# Side-chain swaps in a minibinder against a CN hydrolase domain protein

The starting design was a helical minibinder of 63 residues, modelled with its second and third helices against a CN hydrolase domain-containing protein from Candidatus Bathyarchaeota. All structures and binding outcomes here were computed, and none was measured.

Target sequence: MTRRWQGKSMQVSLIHMQISESPDKNLKTAEQMLYKAADLGSKFICLPEYFAFPASVEDNEQIEDIAEQTHQPAVKLLKRVSKDIDAYVVGGTVFEKFRGRYYNTCLFLKSGKVLGKFRKMHLTDWEKKVGLQVGSTFKIFETEFCRAGILICADVFYPRTVRRLASLGAEVVFLPVSASRTHPHVQGHPLTTKRAENNKVFILKNGNTRSNSRGGNSAIISPWGILNQAKDEMNTKIISADLDITKLRKHRQASK

Starting binder sequence: MKFDSIKELLDFAKTGLFTEDDIVNLKMQLIEFLKKEKGGDLRSPEFTKKYMELHDFIDKKFA

Here is the predicted structure of the unmutated complex.
Amino acid sequence: MTRRWQGKSMQVSLIHMQISESPDKNLKTAEQMLYKAADLGSKFICLPEYFAFPASVEDNEQIEDIAEQTHQPAVKLLKRVSKDIDAYVVGGTVFEKFRGRYYNTCLFLKSGKVLGKFRKMHLTDWEKKVGLQVGSTFKIFETEFCRAGILICADVFYPRTVRRLASLGAEVVFLPVSASRTHPHVQGHPLTTKRAENNKVFILKNGNTRSNSRGGNSAIISPWGILNQAKDEMNTKIISADLDITKLRKHRQASK
Amino acid sequence: MKFDSIKELLDFAKTGLFTEDDIVNLKMQLIEFLKKEKGGDLRSPEFTKKYMELHDFIDKKFA
């Protein structure tokens, strides 16, 4: 073990982001909101699944042009902002091209550097139709604050995903999602709450919103309940909470 | 595989004859049924129960 945590109050933020049809506007919104969240004192800041894509991206039968148009600009923006702020950036998702194949990929960044990535392991029907490939590797990101993991949207439907991350030591699981794939509008985030309770982890579910539809109700979820959430918010909004990692660690010890 | 109702979908899920490949499809169909029956405003405890019933079957099978 190369690092030890004493448990600190740490602020996390989710960018509950209204998605437009313009990739350039989406990138500008993400940039502005990342800086604002850092100014609030957040140590981890998350973006939604597909954050750079047009709101109508799932109407397409081909994704090559959109993937190539948005990937380089998104990575460049994420690196630039992460160099300027004192926070970890969980970069939502864009489509990564690697050796001729496309993945739904979330980058994890600090100080201008990509520290690692996670590729979505469980694809939707649309993602399969447009030819995305699945990821195969769970990742733990060691930080001075906590051990973090990443899952993407539908990954949370599978009980083994959060369980595997927790068994590997994850304390905080980031979960970018897209509103177009949001489960029913139900009180309390019943599945995600169950995952957080059963595996004794925080789950940070970063949805998005649209001007003409309900949002994905971004939420910061602890093993003991929801700390904060967007509810029916249709405008871009920062959703923040302080995470008590010491309380989590004591909770895990008490369950031995 | 397509279902005509929430009941039909949940009855199938209870049998355990679905695979991991079916999970996203089952989940998405249930969501669409819930949206359709209430115009997308699903605050009733009855629908929350049905939503979690599917996931209880999934979690039981793939524990």

On the binder's second helix, E20, I23 and K27 lay against target F157 and Y158, and I31 reached target P184. On the third, Y51, M52 and H55 together covered target P190, L191 and F157. Salt bridges joined binder E20 to target R160, binder R43 to target D232, and binder D56 and D59 to the target's K194/R195 patch.

Each variant was built on and compared with the working design, the best one so far. Residues numbered above 63 always belong to the target.

## 1. D56W+D59W

Both binder aspartates formed salt bridges with target K194, and D59 also paired with R195 and rested on P159. Predicted affinity for D56W+D59W was severely compromised, and no reliable bound arrangement emerged. Tryptophan is bulky and uncharged, so the loss of charge pairing, crowding, or both could have been responsible.

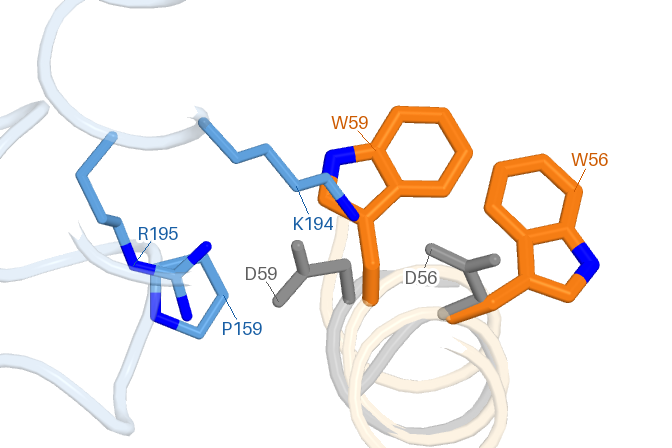
D56W and D59W laid onto the earlier design's pose near target P159, K194 and R195, with old side chains gray, new ones orange and target residues blue. Dashes in these pictures mark polar contacts in a single prediction; the text counts only contacts that most of the models share.

## 2. G40E+F62D

Binder G40, in a loop, grazed target R214, while F62, on the third helix, brushed P159 and R163. With G40E+F62D built in, the target was predicted to find the binder a looser partner. E40 still only grazed R214, but D62 packed against P159 and formed a salt bridge with R163. That bridge may not have repaid the loss of an aromatic ring or a flexible glycine.

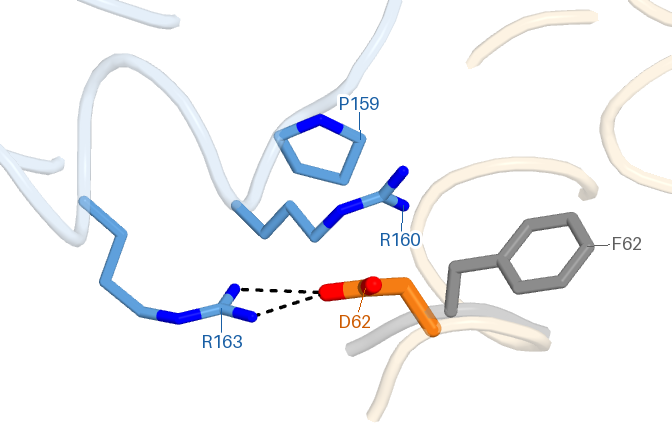
F62D beside target P159, R160 and R163.

## 3. M52Q+H55A

Binder M52 lay on target P190 and L191, and H55 on F157 and L191. For this variant, computed affinity declined sharply, and the model could not place the binder with confidence. Glutamine is more polar than methionine and alanine much smaller than histidine, so the pair probably left this hydrophobic patch poorly covered.

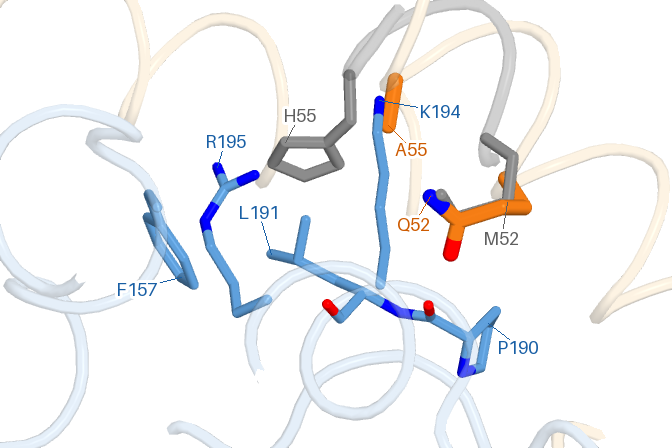
M52Q and H55A laid onto the earlier design's pose near target F157, P190, L191, K194 and R195.

## 4. L34D+L42A

Binder L34 had no lasting contact with the target, and L42 skimmed the target loop at P184, H185 and V186. L34D+L42A made predicted binding much the same, and the swaps were not kept. D34 stayed clear of the target, while A42 settled against P184. Neither leucine seemed essential to the interface.

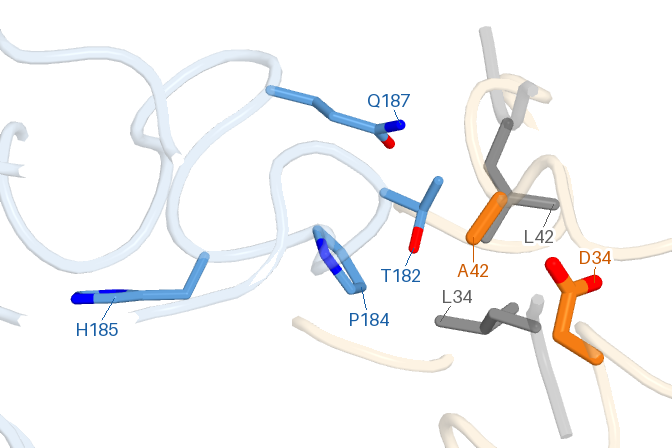
L34D and L42A near target T182, P184, H185 and Q187.

## 5. I23L+M52S

Binder I23 packed against target Y158, and M52 against P190 and L191. The variant was predicted to bind far worse, with no dependable pose. Leucine keeps the size and hydrophobicity of isoleucine, whereas serine is short and polar. That made M52S the likelier cause, although the two were not tested apart.

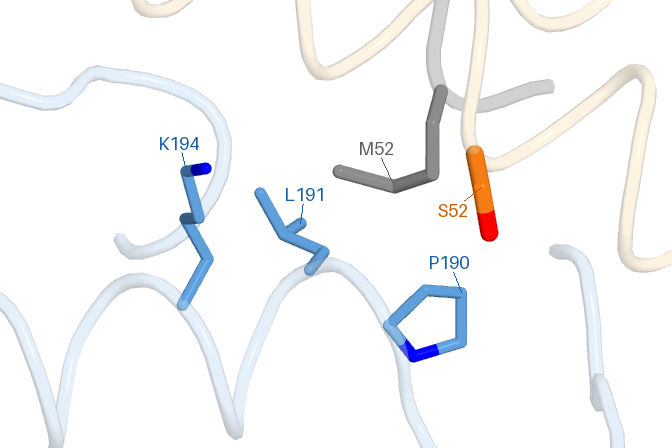
M52S beside target P190, L191 and K194.

## 6. L42M+D59N

Binder L42 sat at the fringe of the target's P184–V186 loop, and D59 touched P159 while pairing with K194 and R195. The prediction marked L42M+D59N as probably a much worse binder, and its placement was uncertain. Asparagine is close to aspartate in shape but has no charge. Since position 42 had tolerated alanine in variant 4, the lost charge was the more plausible explanation.

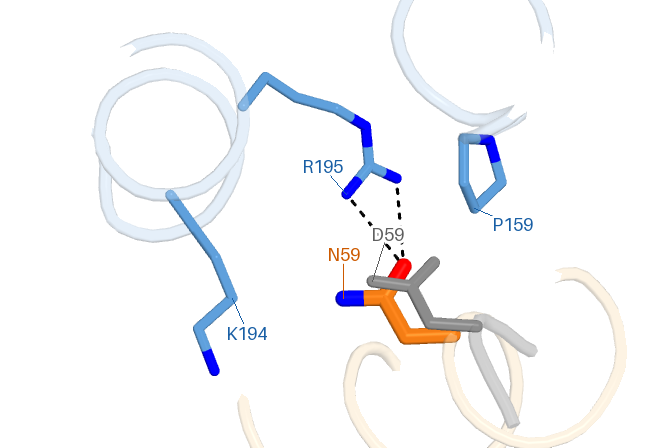
D59N beside target P159, K194 and R195.

## 7. K14E+I31V

Binder K14, on the first helix, made no steady contact with the target, and I31 rested on P184. Predicted affinity for the pair was badly compromised, and no convincing complex formed in the model. One swap reversed a charge away from the interface and the other removed a single carbon. The contacts did not explain so large a drop.

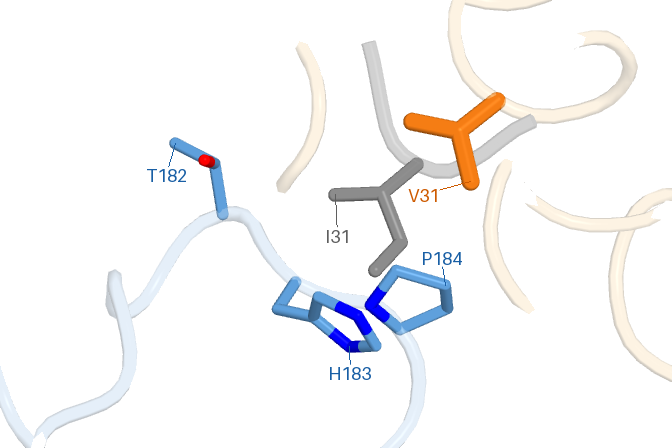
I31V beside target T182, H183 and P184.

## 8. H55I+D59V

Binder H55 covered target F157 and L191, and one helical turn later D59 met P159, K194 and R195. With both swaps in place, the target was expected to find the binder a far looser partner, and the pose was unresolved. Valine could not replace the salt bridges, and isoleucine lacks histidine's flat ring. Two β-branched residues may also have strained the helix.

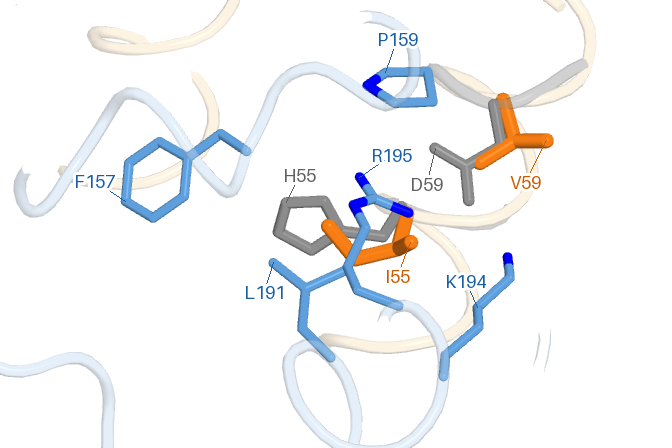
H55I and D59V laid onto the earlier design's pose near target F157, P159, L191, K194 and R195.

## 9. I31T+D41N

Binder I31 touched target P184, while the loop residue D41 had no regular target partner. For I31T+D41N, modelled affinity held about steady, so the starting sequence remained the working design. T31 still packed against P184, and N41 made no lasting contact. Position 31 apparently accepted a smaller, more polar residue, which cast doubt on I31V as the sole cause of the drop in variant 7.

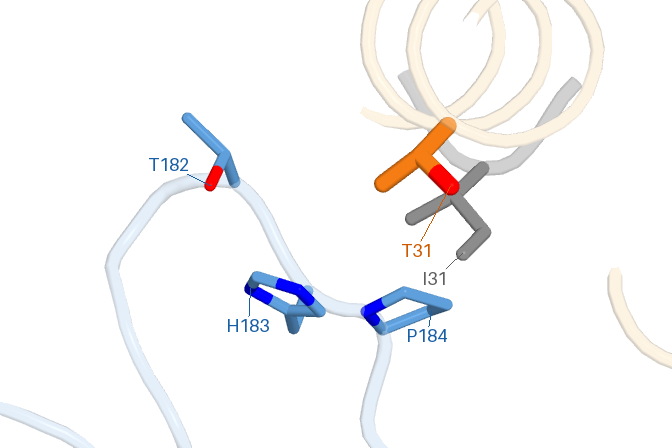
I31T beside target T182, H183 and P184.

## 10. I23F+F62D

Binder I23 leaned on target Y158, and F62 lightly touched P159 and R163. I23F+F62D made predicted binding weaker. F23 kept the contact with Y158, and D62 again met P159 and paired with R163. The resemblance to variant 2 pointed toward F62D and left the effect of the ring at position 23 unclear.

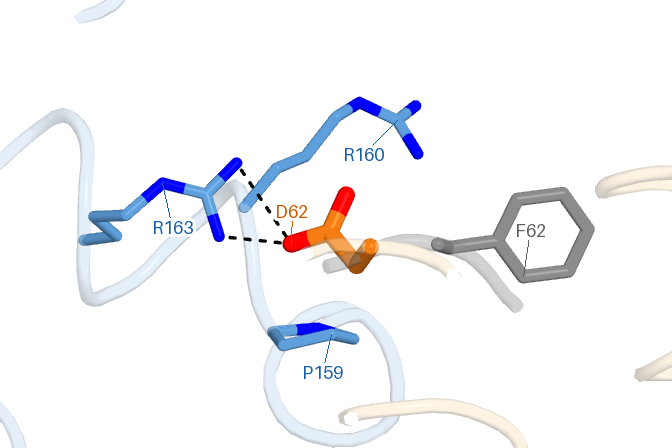
F62D shown with target P159, R160 and R163.

## 11. F62D+A63D

Binder F62 and the terminal A63 both grazed target R163, and F62 also grazed P159. The variant was computed to bind the target worse. D62 made the same contacts as before, while D63 had no steady partner. F62D had now accompanied a decline with three different companion swaps. The phenylalanine may have supported the binder's own packing, and a salt bridge exposed to water often adds little.

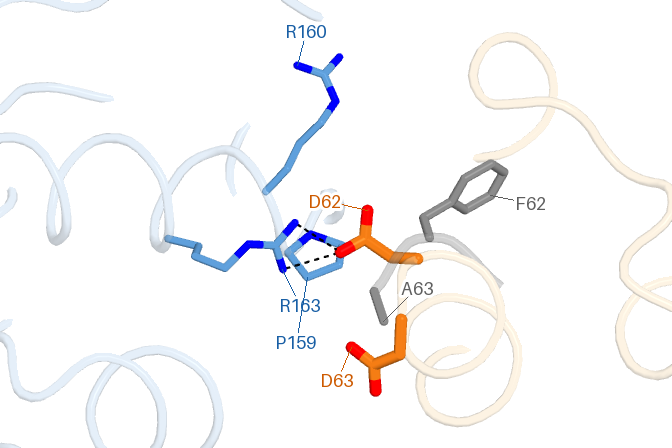
F62D and A63D near target P159, R160 and R163.

## 12. V24W+I31V

Binder V24 faced target L123, T124, A154, F157 and Y158 but hardly reached them, and I31 lay on P184. The prediction labelled V24W+I31V as probably a better binder, and it became the working design.

W24 packed against target T124, A154 and F157 and formed a hydrogen bond with D125. V31 lost steady contact with P184, while binder I58 gained contact with P159. Tryptophan offers a broad ring and an NH donor, which suit a partly hydrophobic recess beside an aspartate. It was the likely source of the gain, though it was never tested alone. The result also showed that V31 could be tolerated, at least alongside W24.

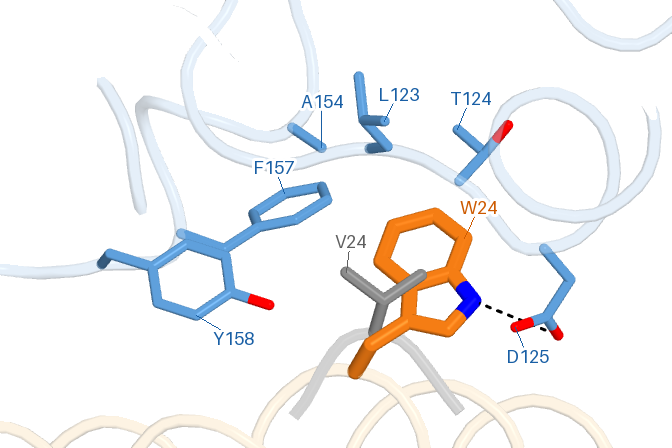
V24W among target L123, T124, D125, A154, F157 and Y158.

## 13. I23K+M52F

In the new working design, binder I23 still met target Y158, and M52 still covered P190 and L191. Predicted affinity for I23K+M52F was heavily compromised, leaving no trustworthy pose. Lysine put a charge at a hydrophobic contact, and phenylalanine is wider and stiffer than methionine. Every replacement of M52 had now accompanied a large loss, suggesting that this spot needed a flexible shape as well as hydrophobicity.

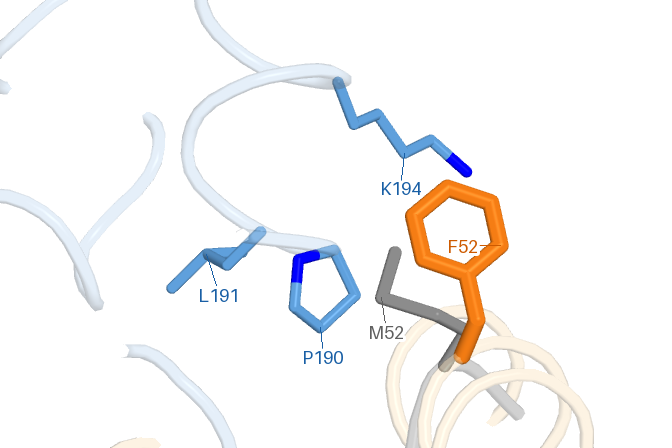
M52F beside target P190, L191 and K194.

## 14. K27V+F57Y

Binder K27 lay against target F157, and F57 had no persistent target contact. With K27V+F57Y added, the target was predicted to find the binder a tighter partner, and this variant became the working design. V27 kept the contact with F157, and Y57 stayed off the interface. Valine plausibly covered the target's ring without bringing a charge close to it, although an indirect contribution from Y57 could not be excluded.

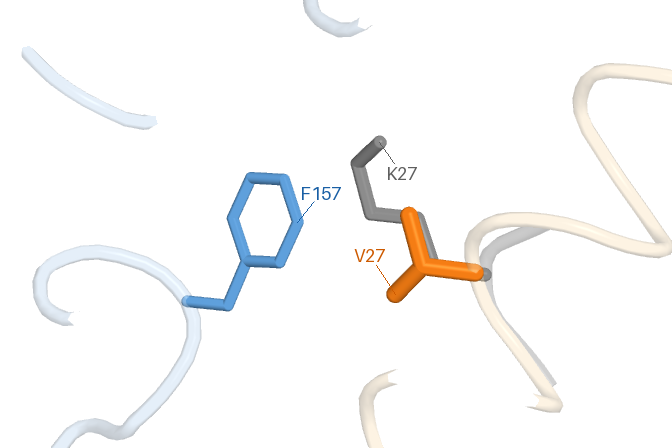
K27V beside target F157.

## 15. I58V+D59L

Binder I58 and D59 both packed against target P159, and D59 held its salt bridges to K194 and R195. For I58V+D59L, predicted affinity declined. Both new residues still touched P159, but those bridges were gone. As with the other replacements of D59, the missing negative charge was a likely cause. The drop was smaller this time, perhaps because the improved second helix helped hold the pose.

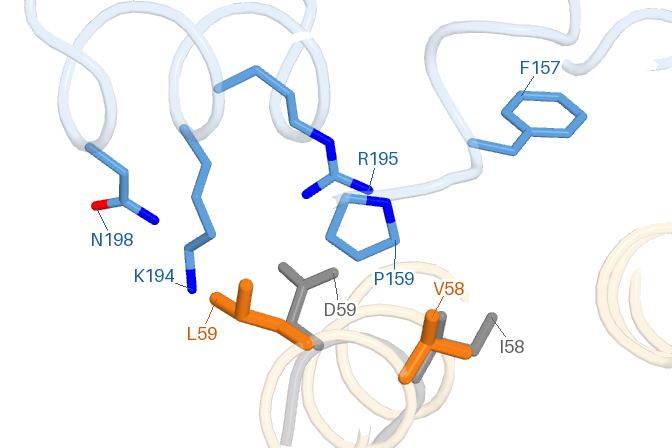
I58V and D59L near target F157, P159, K194, R195 and N198.

## 16. M28N+H55F

Binder M28 only brushed target T182, while H55 sat on F157 and L191. M28N+H55F made little difference to computed binding and was not carried forward. N28 grazed D125 and H183, F55 kept both of histidine's partners, and binder Y51 picked up V186. A flat ring seemed to suit position 55, although the alanine and isoleucine variants had each carried another suspect swap.

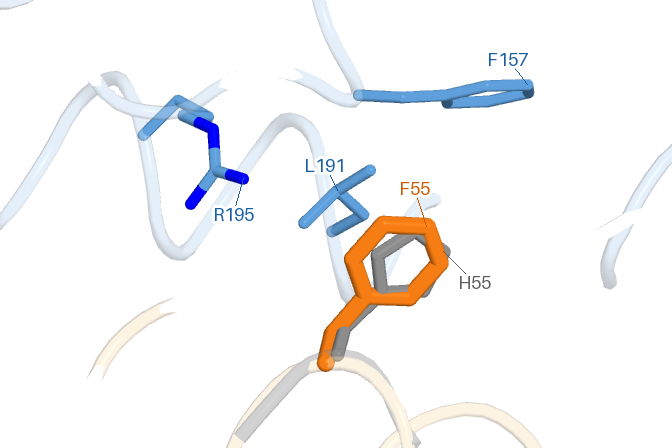
H55F beside target F157, L191 and R195.

## 17. L42F+F47A

Binder L42 skimmed target P184, H185 and V186, and F47 packed against P184. The variant was predicted to bind about as well as the working design and was not adopted. F42 rested on H185 and V186, A47 lost contact with the target, and binder Y51 gained contact with P190. The added and lost packing may have roughly cancelled.

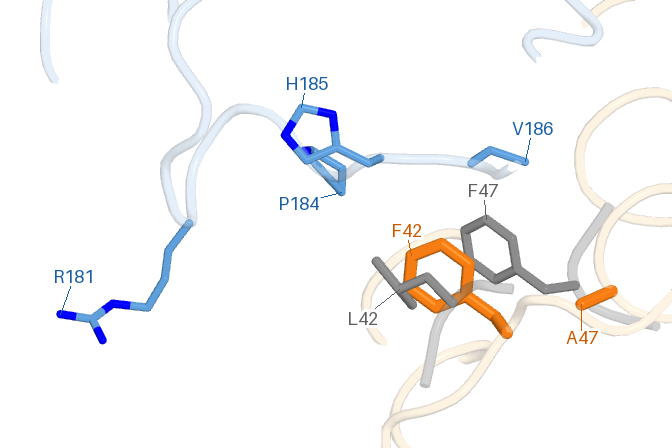
L42F and F47A near target R181, P184, H185 and V186.

## The final design

The best design was variant 14, carrying V24W+K27V+I31V+F57Y. It was predicted to bind far better than the starting design, with a confidently modelled interface.

Final binder sequence: MKFDSIKELLDFAKTGLFTEDDIWNLVMQLVEFLKKEKGGDLRSPEFTKKYMELHDYIDKKFA

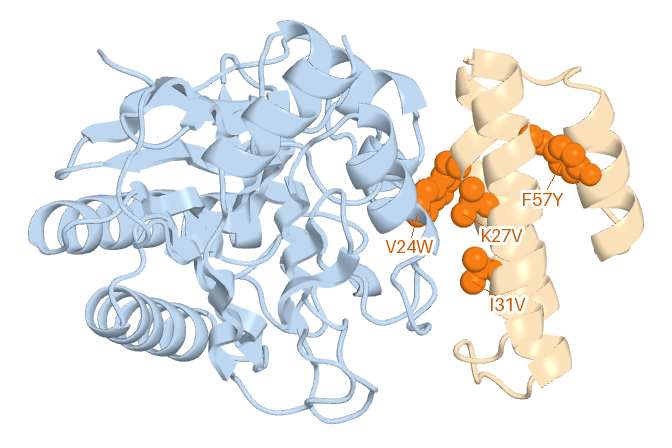
The whole final complex, with the target pale blue, the binder pale orange and side chains that differ from the start as orange spheres.

## What this target wants from a binder

The predictions favored close, largely hydrophobic cover around target F157 and Y158. On the binder, that meant tryptophan at 24, reaching T124 and A154 and hydrogen bonding to D125, with valine at 27 and isoleucine at 23. Target P190 and L191 were best served by methionine at binder position 52 and a ring, histidine or phenylalanine, at 55.

The models also favored negative charge opposite target K194 and R195, most clearly at binder D59, with D56 alongside. The binder's E20 and R43 kept their salt bridges to target R160 and D232, but neither was varied. Binder positions 31 and 42, by the target's P184 loop, appeared more forgiving.

The swaps to avoid, on these predictions, were replacing M52, removing the charge at 59, and trading F62 for aspartate, even though that added a salt bridge. Because every variant carried two swaps, these preferences for individual positions remain inferences.